# Antibody variants against a polymerase nucleotidyl transferase domain

The target is a polymerase nucleotidyl transferase domain-containing protein from Hyphomicrobiales.

Target sequence: MTQGGLSPSLDAAVERLRALAPVERVILFGSRARGDHDHDSDWDLCVLLNDDIPPGIYTPGAMWRAVRDLGLPIHVVPMRRSVYEAKRLDVNALAHDVAREGIVLFDEAAGPRP

Starting Fv, numbered sequentially along each chain: VH: QVQLQESGPGLVKPSETLSLTCTVSGFPVSSGNWHWVRQAPGKGLEWLGVILSGGLTFYNTPFTSRLTISVDTSKNQFSLKLSSVTAADTAVYYCARRAGNAIDHWGQGTLVTVSS VL: EIVLTQSPDFQSVTPKEKVTITCRASQSVEENLHWYQQKPDQSPKLLIKHASELESGIPSRFSGSGSGTDFTLTINSLEAEDAATYYCQQLYRLPHTFGQGTKLEIK

Co-folded model of the target and the binder:
């Protein structure tokens, strides 16, 4: 659940993604997070998933279909948690950009559990 | 080169609405993430909320029912309205811009006193 | 909500000494921890962004380190002009939060 927001469509997107997949984190990134977007820019969401997921299930297309009717042009980038952690300091990787400029909308880390 | 300047009344009566405007110079308000932060006298900094350049807002939990942040692109300004104020809302109010992952530009701050 | 706890709350120091201020986050913020300096009756000024990146125009006697939950601001050879209150801030997760502040005074 996001905090302090008055963004029903992004809140709904987070809830649908969490219902679909073993989501550990949802991060708004890209031009909307930086504030340098144009009118038609996507809302880029990076979705960090548990490493134990089967391959080929939580594809960008599958995740987009869960949120496509919310009235925002949402682009979903799924990523295993371990891939994010391995690359978030690599200046040439998407994970680096996500880590530096992103706004975390959901993070499962509120205690010792996942 | 980028400058932010708060403006508005310095005195607001209890139960009324505190209304402030931040005028942005040297940078288009349409191209940034705009924050409000306050500081009660002798106290620390308190984050109030943000408006993204697409109009999406996020407010700190205690303020979700009372706070509105909005943008006026024609005047290159963004604004804060805080309803139902009490003496606890007396503070210096700062407007600020986030660039990248840090708030790098701050207004000079304006003291608002809530008093009968 | 991510709580940032600074230590110490207050420190009286002699010029030329090394000063260390810590900030502990209640949960990981990765490297998204920033440090600000605020002098009396002035706006905060960004010193260090992203845990360790010195902001342009800030003297090299300031440095930052840490990742995850434990962060440190270091002033190596304190100058009189460094008397101020210092705040850490996380922009990792909403709501964004500040530490309670550390006030440095010069003897």
């Amino acid at each position: 659940m996001t905090q302090g927001g008055l963004s029903p469509s992004l809140d709904a997107a987070v809830e649908r993604l969490r219902a679909l997949a073993p989501v550990e984190r949802v991060i708004l990134f890209g031009s909307r997070a930086r504030g340098d977007h144009d009118h038609d820019s996507d809302w880029d969401l990076c979705v960090l998933l548990n490493d134990d997921i089967p391959p080929g299930i939580y594809t960008p297309g599958a995740m987009w279909r869960a949120v496509r009717d919310l009235g925002l042009p949402i682009h979903v980038v799924p990523m295993r948690r371990s891939v994010y952690e391995a690359k978030r300091l690599d200046v040439n990787a998407l994970a680096h950009d996500v880590a530096r400029e992103g706004i975390v909308l959901f993070d499962e880390a509120a205690g010792p559990r996942p | 080169q980028v400058q932010l300047q708060e403006s508005g009344p310095g005195l607001v009566k209890p139960s009324e609405t505190l209304s402030l405007t931040c005028t942005v110079s040297g940078f288009p308000v349409s191209s940034g993430n705009w924050h409000w932060v306050r500081q009660a006298p002798g106290k620390g900094l308190e984050w109030l909320g943000v408006i993204l350049s697409g109009g999406l807002t996020f407010y700190n939990t205690p303020f979700t029912s009372r706070l509105t942040i909005s943008v006026d692109t024609s005047k290159n300004q963004f604004s804060l309205k805080l309803s139902s104020v009490t003496a606890a809302d007396t503070a210096v109010y700062y407007c600020a811009r986030r660039a990248g992952n840090a708030i790098d530009h701050w207004g000079q701050g304006t003291l608002v006193t809530v008093s009968s | 909500e991510i709580v940032l706890t600074q230590s110490p709350d207050f420190q009286s120091v002699t010029p030329k000494e090394k000063v260390t201020i810590t900030c502990r986050a209640s949960q990981s913020v990765e490297e998204n921890l920033h440090w600000y300096q605020q002098k009396p009756d002035q706006s905060p000024k960004l010193l260090i962004k992203h845990a360790s990146e010195l902001e342009s125009g800030i003297p090299s006697r300031f440095s930052g380190s840490g990742s995850g939950t434990d962060f440190t601001l270091t002033i190596n050879s304190l100058e009189a002009e460094d008397a101020a209150t210092y705040y850490c801030q996380q922009l990792y997760r909403l709501p964004h939060t500040f530490g309670q502040g550390t006030k440095l005074e010069i003897k």

All structures and binding changes here are computed predictions, not measurements.

## 1. Light E53→D

What does shortening an acidic CDR-L2 side chain do?

Prediction: The ranking is essentially unchanged. Aspartate keeps the salt bridge that glutamate makes with target R100, suggesting that either length can reach this flexible arginine. The starting design remains the incumbent, the best design so far.

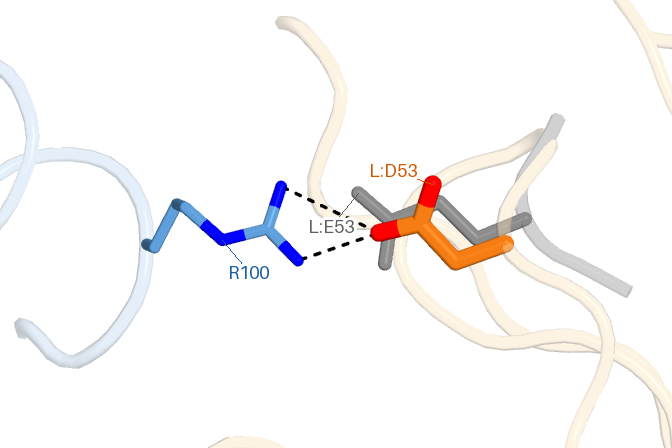
Light E53→D beside target R100, with the old side chain gray, the new one orange and the target blue. Each close-up shows one of several predicted models, with close polar atoms joined by dashes; some don't hold up in repeat predictions, and the text doesn't count them.

## 2. Heavy N33→L + light N32→W

What happens when asparagines in CDR-H1 and CDR-L1 become hydrophobic?

Prediction: The variant ranks far lower and is dropped. In the incumbent, heavy N33 and light N32 hydrogen-bond to the target backbone at A33 and A99, respectively. The variant cannot be placed reliably on the target. Losing these small polar anchors is a plausible cause, but the two effects cannot be separated.

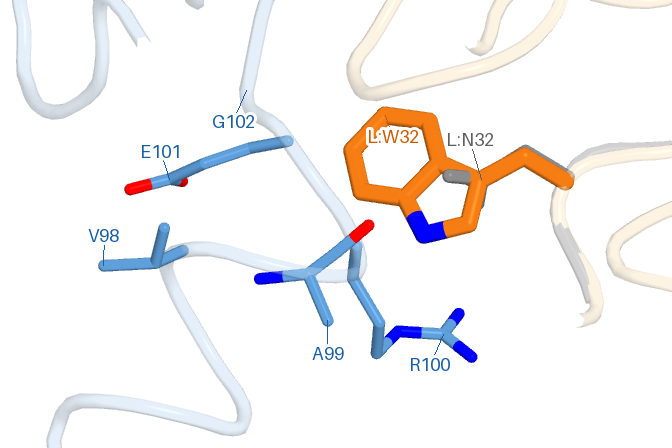
Light N32→W, overlaid on the earlier design's pose, near target V98, A99, R100, E101 and G102.

## 3. Heavy S31→K + light L91→Y

How do larger side chains fare at these CDR-H1 and CDR-L3 positions?

Prediction: The pair is computed to be strongly unfavorable, so the incumbent stays. Heavy S31 only grazes target G35, as light L91 does target G102. Bulkier residues might crowd the backbone at these glycines, although the variant's position is too uncertain to show this.

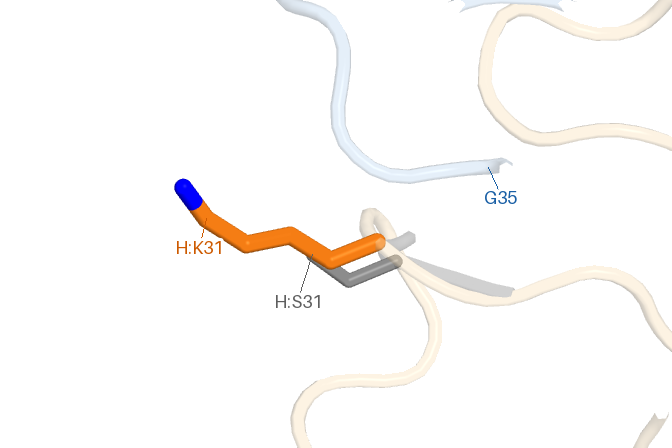
Heavy S31→K beside target G35.

## 4. Heavy L56→I

Does moving a side-chain branch in CDR-H2 matter?

Prediction: This variant ranks higher and becomes the incumbent. Isoleucine retains leucine's packing against target S7, L10 and W43 and also reaches target L72, so its shape may better suit this largely hydrophobic patch. Hydrogen bonds appear elsewhere too: heavy S31 and N33 to the target backbone at H37 and R32, respectively, and heavy S53 to target R32.

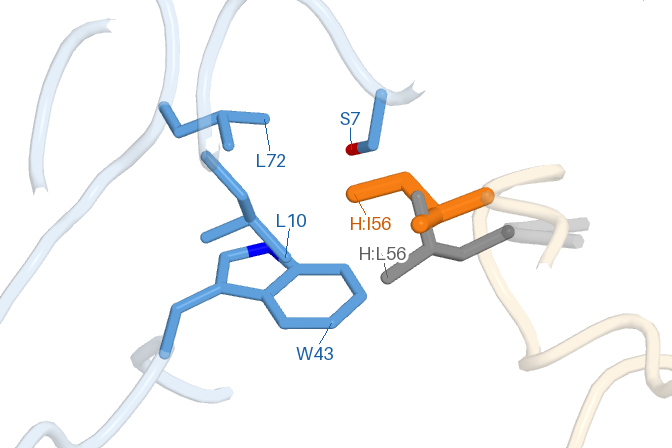
Heavy L56→I among target S7, L10, W43 and L72.

## 5. Heavy S53→I

What does isoleucine do in place of a nearby CDR-H2 serine?

Prediction: It ranks far lower and is not kept. Heavy S53 hydrogen-bonds to target R32 and H37 and rests against that histidine. Isoleucine adds bulk and lacks the hydroxyl, which probably disrupts this polar site, but no dependable binding geometry emerges for the variant.

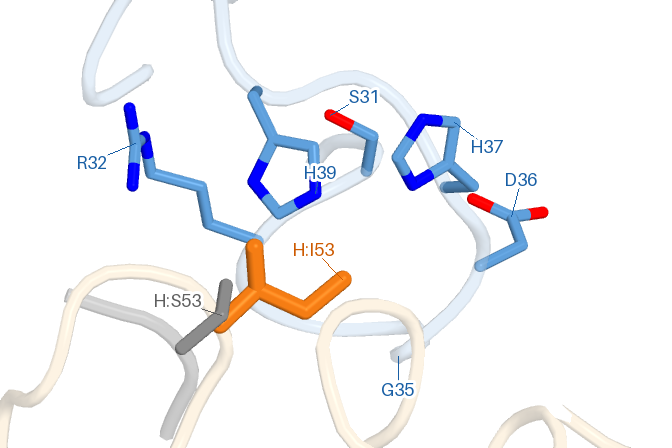
Heavy S53→I near target S31, R32, G35, D36, H37 and H39.

## 6. Heavy G55→E + light H96→F

What follows from an acid in CDR-H2 and a nonpolar ring in CDR-L3?

Prediction: The combination is computed to be favorable, and both substitutions carry forward. Heavy G55 has no consistent partner, whereas glutamate forms a salt bridge with target R32 and lies against target W43. Light F96 packs against target I103, which histidine only brushes.

Heavy S53 also gains packing with target R32 and W43, and light E30 gains a salt bridge with target R88. Charge pairing and hydrophobic contact may both help, but neither substitution is tested alone.

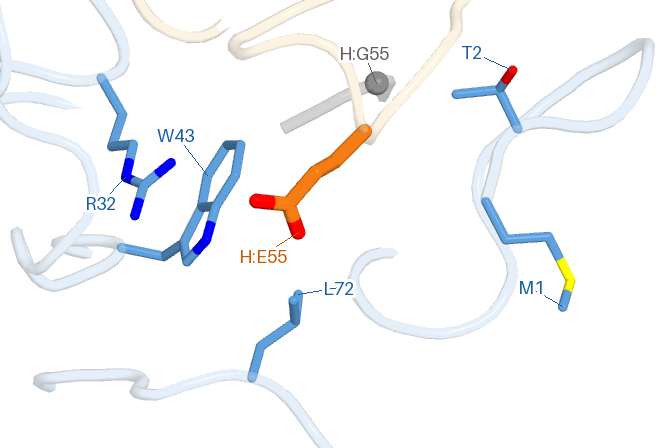
Heavy G55→E with target M1, T2, R32, W43 and L72.

## 7. Light E31→K

How does reversing a CDR-L1 charge affect the design?

Prediction: The variant ranks lower, so glutamate stays. Light E31 forms a salt bridge with target R88, while lysine finds no lasting contact. Neighboring light E30 also loses its packing against that arginine. The positive charge of target R88 likely explains the preference for an acid.

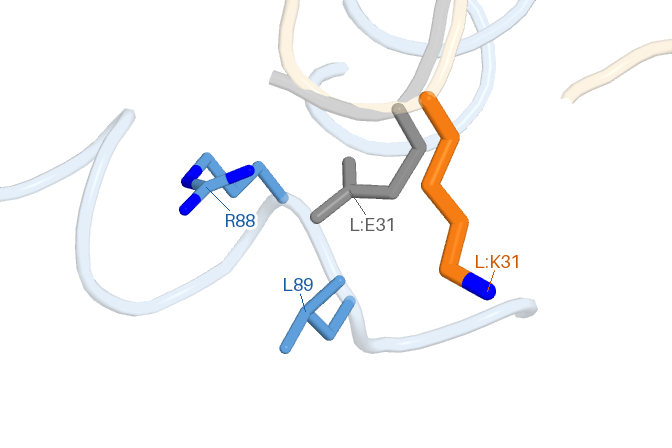
Light E31→K near target R88 and L89.

## 8. Heavy N101→V

What if a CDR-H3 amide gives way to a small hydrophobic group?

Prediction: Valine ranks higher and joins the incumbent. Just before this substitution, heavy N101 makes only glancing contact with target R100 and E101. Valine packs against target R100, plausibly using the nonpolar stretch of the arginine side chain.

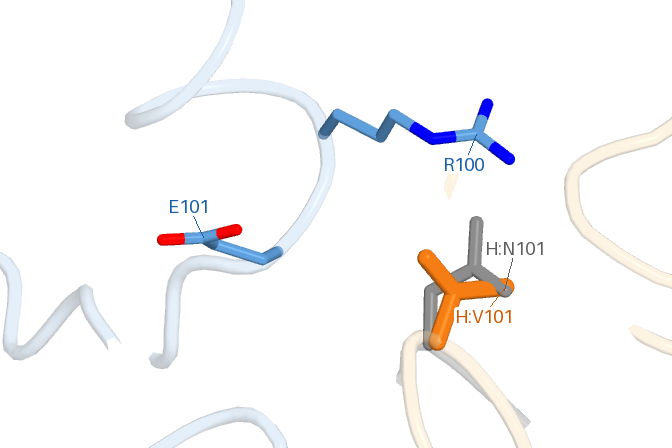
Heavy N101→V beside target R100 and E101.

## 9. Heavy N33→F

How does an aromatic ring compare with this CDR-H1 asparagine?

Prediction: The substitution is computed to be strongly unfavorable and is discarded. Phenylalanine packs against target R32, A33 and I103 but gives up the hydrogen bond to the target A33 backbone. Despite some new contacts elsewhere, heavy S53 loses packing with target R32 and W43, and heavy E55 with target W43. The added surface apparently cannot offset a lost polar anchor and a disturbed CDR-H2.

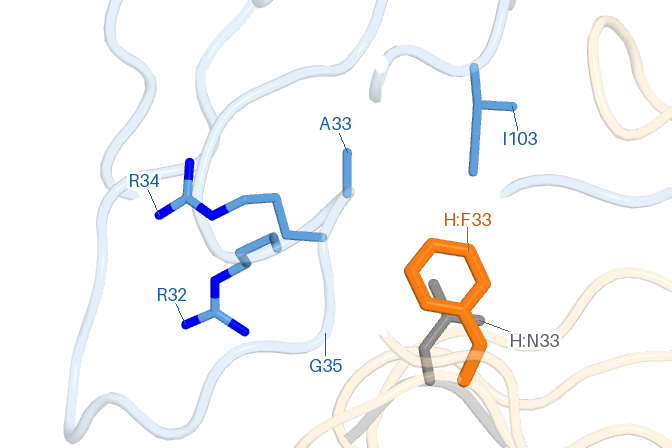
Heavy N33→F among target R32, A33, R34, G35 and I103.

## 10. Heavy F27→L

What is the effect of removing a ring from CDR-H1?

Prediction: The result is about level with the incumbent, which stays. Heavy F27 lies against target D36, while leucine makes no persistent contact. That packing seems to contribute little.

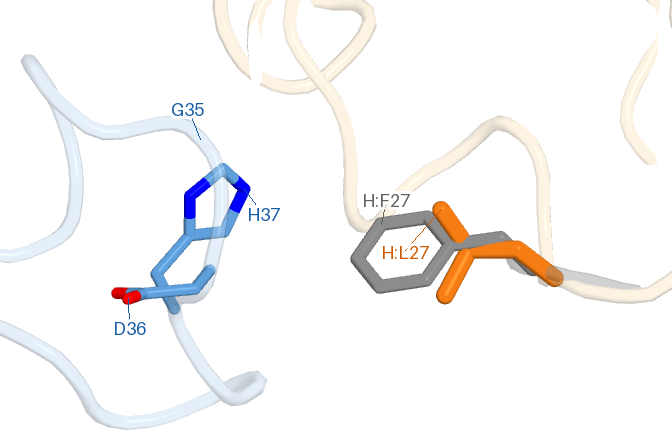
Heavy F27→L near target G35, D36 and H37.

## 11. Heavy Y59→V + light F96→W

What comes of a smaller CDR-H2 residue alongside a larger CDR-L3 ring?

Prediction: This pair ranks far lower, and neither substitution is kept. Heavy position 59 trades a faint contact with target Q3 for one with target G5. Tryptophan packs against target I103 as phenylalanine does, and light R93 gains a hydrogen bond to the target G111 backbone. These contacts do not explain the drop or show which substitution causes it.

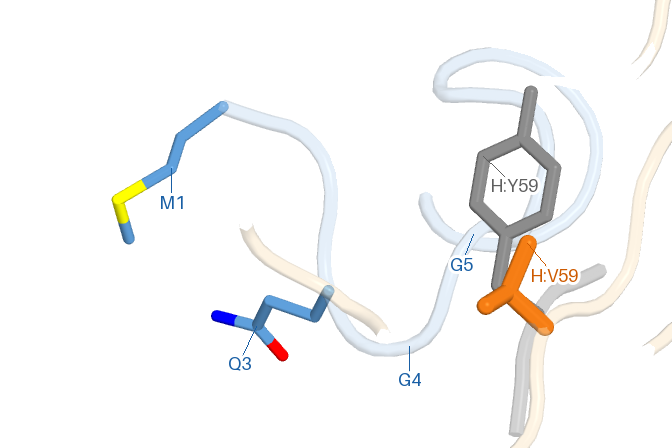
Heavy Y59→V with target M1, Q3, G4 and G5.

## 12. Heavy F27→L + heavy Y59→F

What happens when the CDR-H1 leucine is paired with loss of a CDR-H2 hydroxyl?

Prediction: The pair is computed to be roughly neutral, leaving the incumbent in place. Packing against target D36 and a marginal contact with target Q3 disappear, while heavy S30 and S53 gain hydrogen bonds to target H37. The hydroxyl of heavy Y59 appears dispensable in this setting.

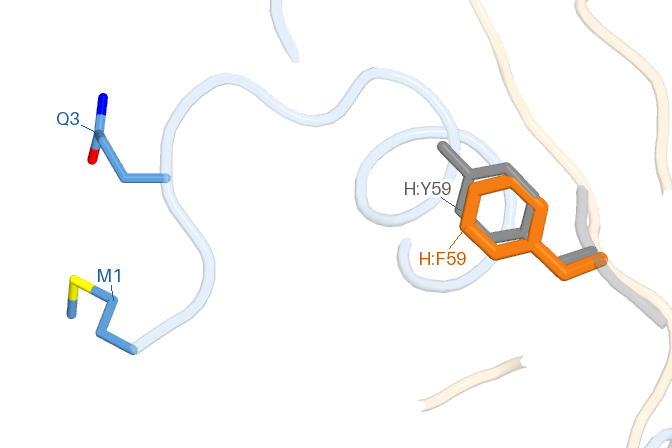
Heavy Y59→F near target M1 and Q3.

## 13. Light L94→I

Does the position of a side-chain branch matter in CDR-L3?

Prediction: The variant ranks about the same and is not adopted. Both isomers pack against target I103, suggesting that this contact accepts either hydrophobic shape.

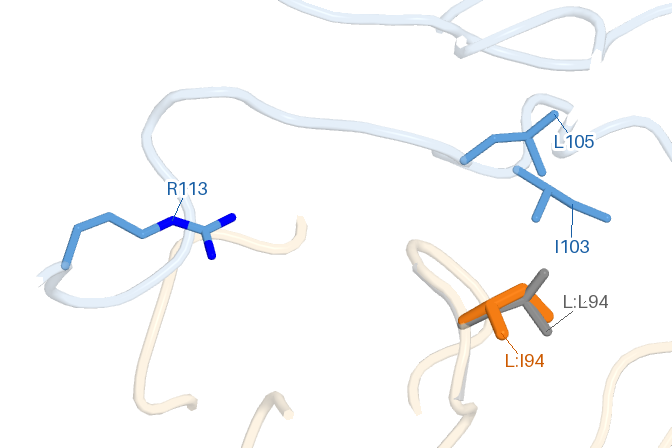
Light L94→I with target I103, L105 and R113.

## 14. Heavy G100→T

How does the design respond when a CDR-H3 glycine gains a side chain?

Prediction: The ranking hardly moves, and glycine stays. Both residues form a backbone-to-backbone hydrogen bond with target R34, which may explain the tolerance. Heavy R98 adds packing against target I103 without evident benefit.

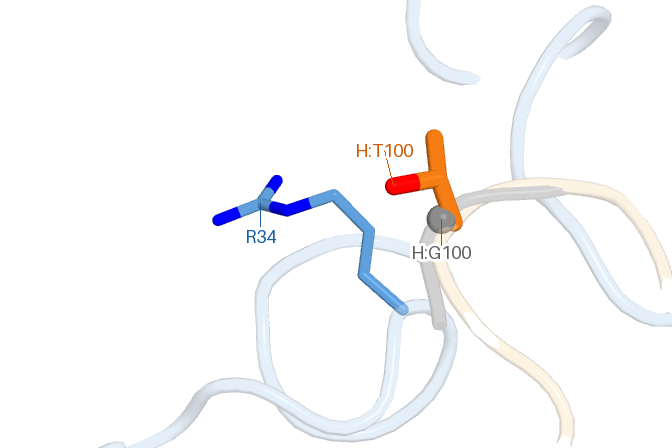
Heavy G100→T beside target R34.

## 15. Heavy F58→I + light E30→Y

What if CDR-H2 loses an aromatic ring while CDR-L1 gains one?

Prediction: Together they are computed to be unfavorable, so the incumbent stands. Heavy F58 skims several target residues, including L10 and L105, whereas isoleucine packs against target L6. Light Y30 hydrogen-bonds to target R25 and E85 and packs against target Y84, E85 and R88. It removes an acid from beside target E85 but forfeits salt bridges with target R25 and R88. That loss may outweigh the gains, though the heavy substitution could also be responsible.

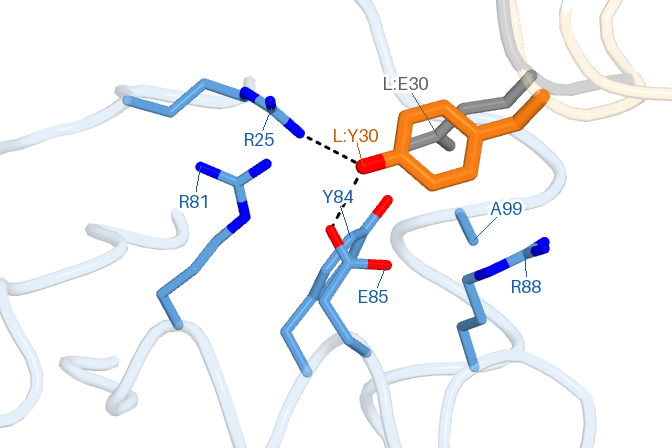
Light E30→Y among target R25, R81, Y84, E85, R88 and A99.

## The final design

The best design overall carries heavy G55→E + heavy L56→I + heavy N101→V + light H96→F. It ranks far higher than the start, and its interface is predicted with confidence.

Final sequence: VH: QVQLQESGPGLVKPSETLSLTCTVSGFPVSSGNWHWVRQAPGKGLEWLGVILSGEITFYNTPFTSRLTISVDTSKNQFSLKLSSVTAADTAVYYCARRAGVAIDHWGQGTLVTVSS VL: EIVLTQSPDFQSVTPKEKVTITCRASQSVEENLHWYQQKPDQSPKLLIKHASELESGIPSRFSGSGSGTDFTLTINSLEAEDAATYYCQQLYRLPFTFGQGTKLEIK

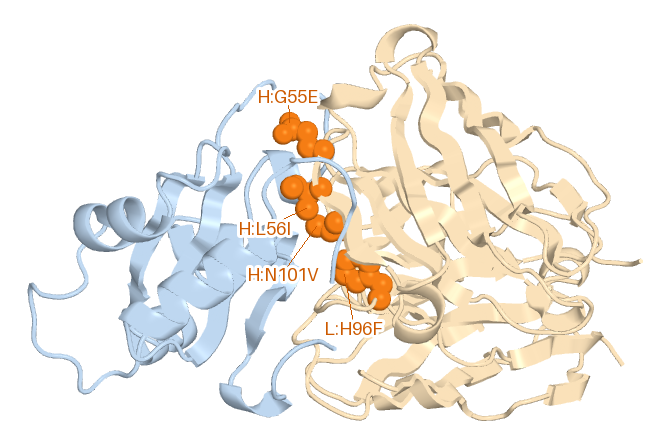
The final complex, with the target pale blue, the binder pale orange and side chains that differ from the start as orange spheres.

## What this target wants from a binder

The predictions favor acids facing the target's arginines: heavy E55 at target R32, light E30 at target R25 and R88, light E31 at target R88, and light E53 or D53 at target R100. The clearest evidence comes from light E31, whose charge is reversed in isolation.

They also favor well-fitted hydrophobic side chains: heavy I56 against target L10 and W43, heavy V101 against target R100, and light F96 with L94 or I94 against target I103. Heavy E55 and light F96 are supported only as a pair.

Small hydrogen-bonding residues are preferred at heavy N33 and S53, and possibly at light N32. Heavy R98 and light H50, Y92 and R93 also carry the modelled interface, but no alternatives are tested. Heavy positions 27 and 100 tolerate leucine and threonine, respectively.

The predictions argue against bulky hydrophobic residues at heavy positions 33 and 53 and against lysine at light position 31. They also disfavor heavy S31→K + light L91→Y, heavy Y59→V + light F96→W, and heavy F58→I + light E30→Y, each judged only in combination.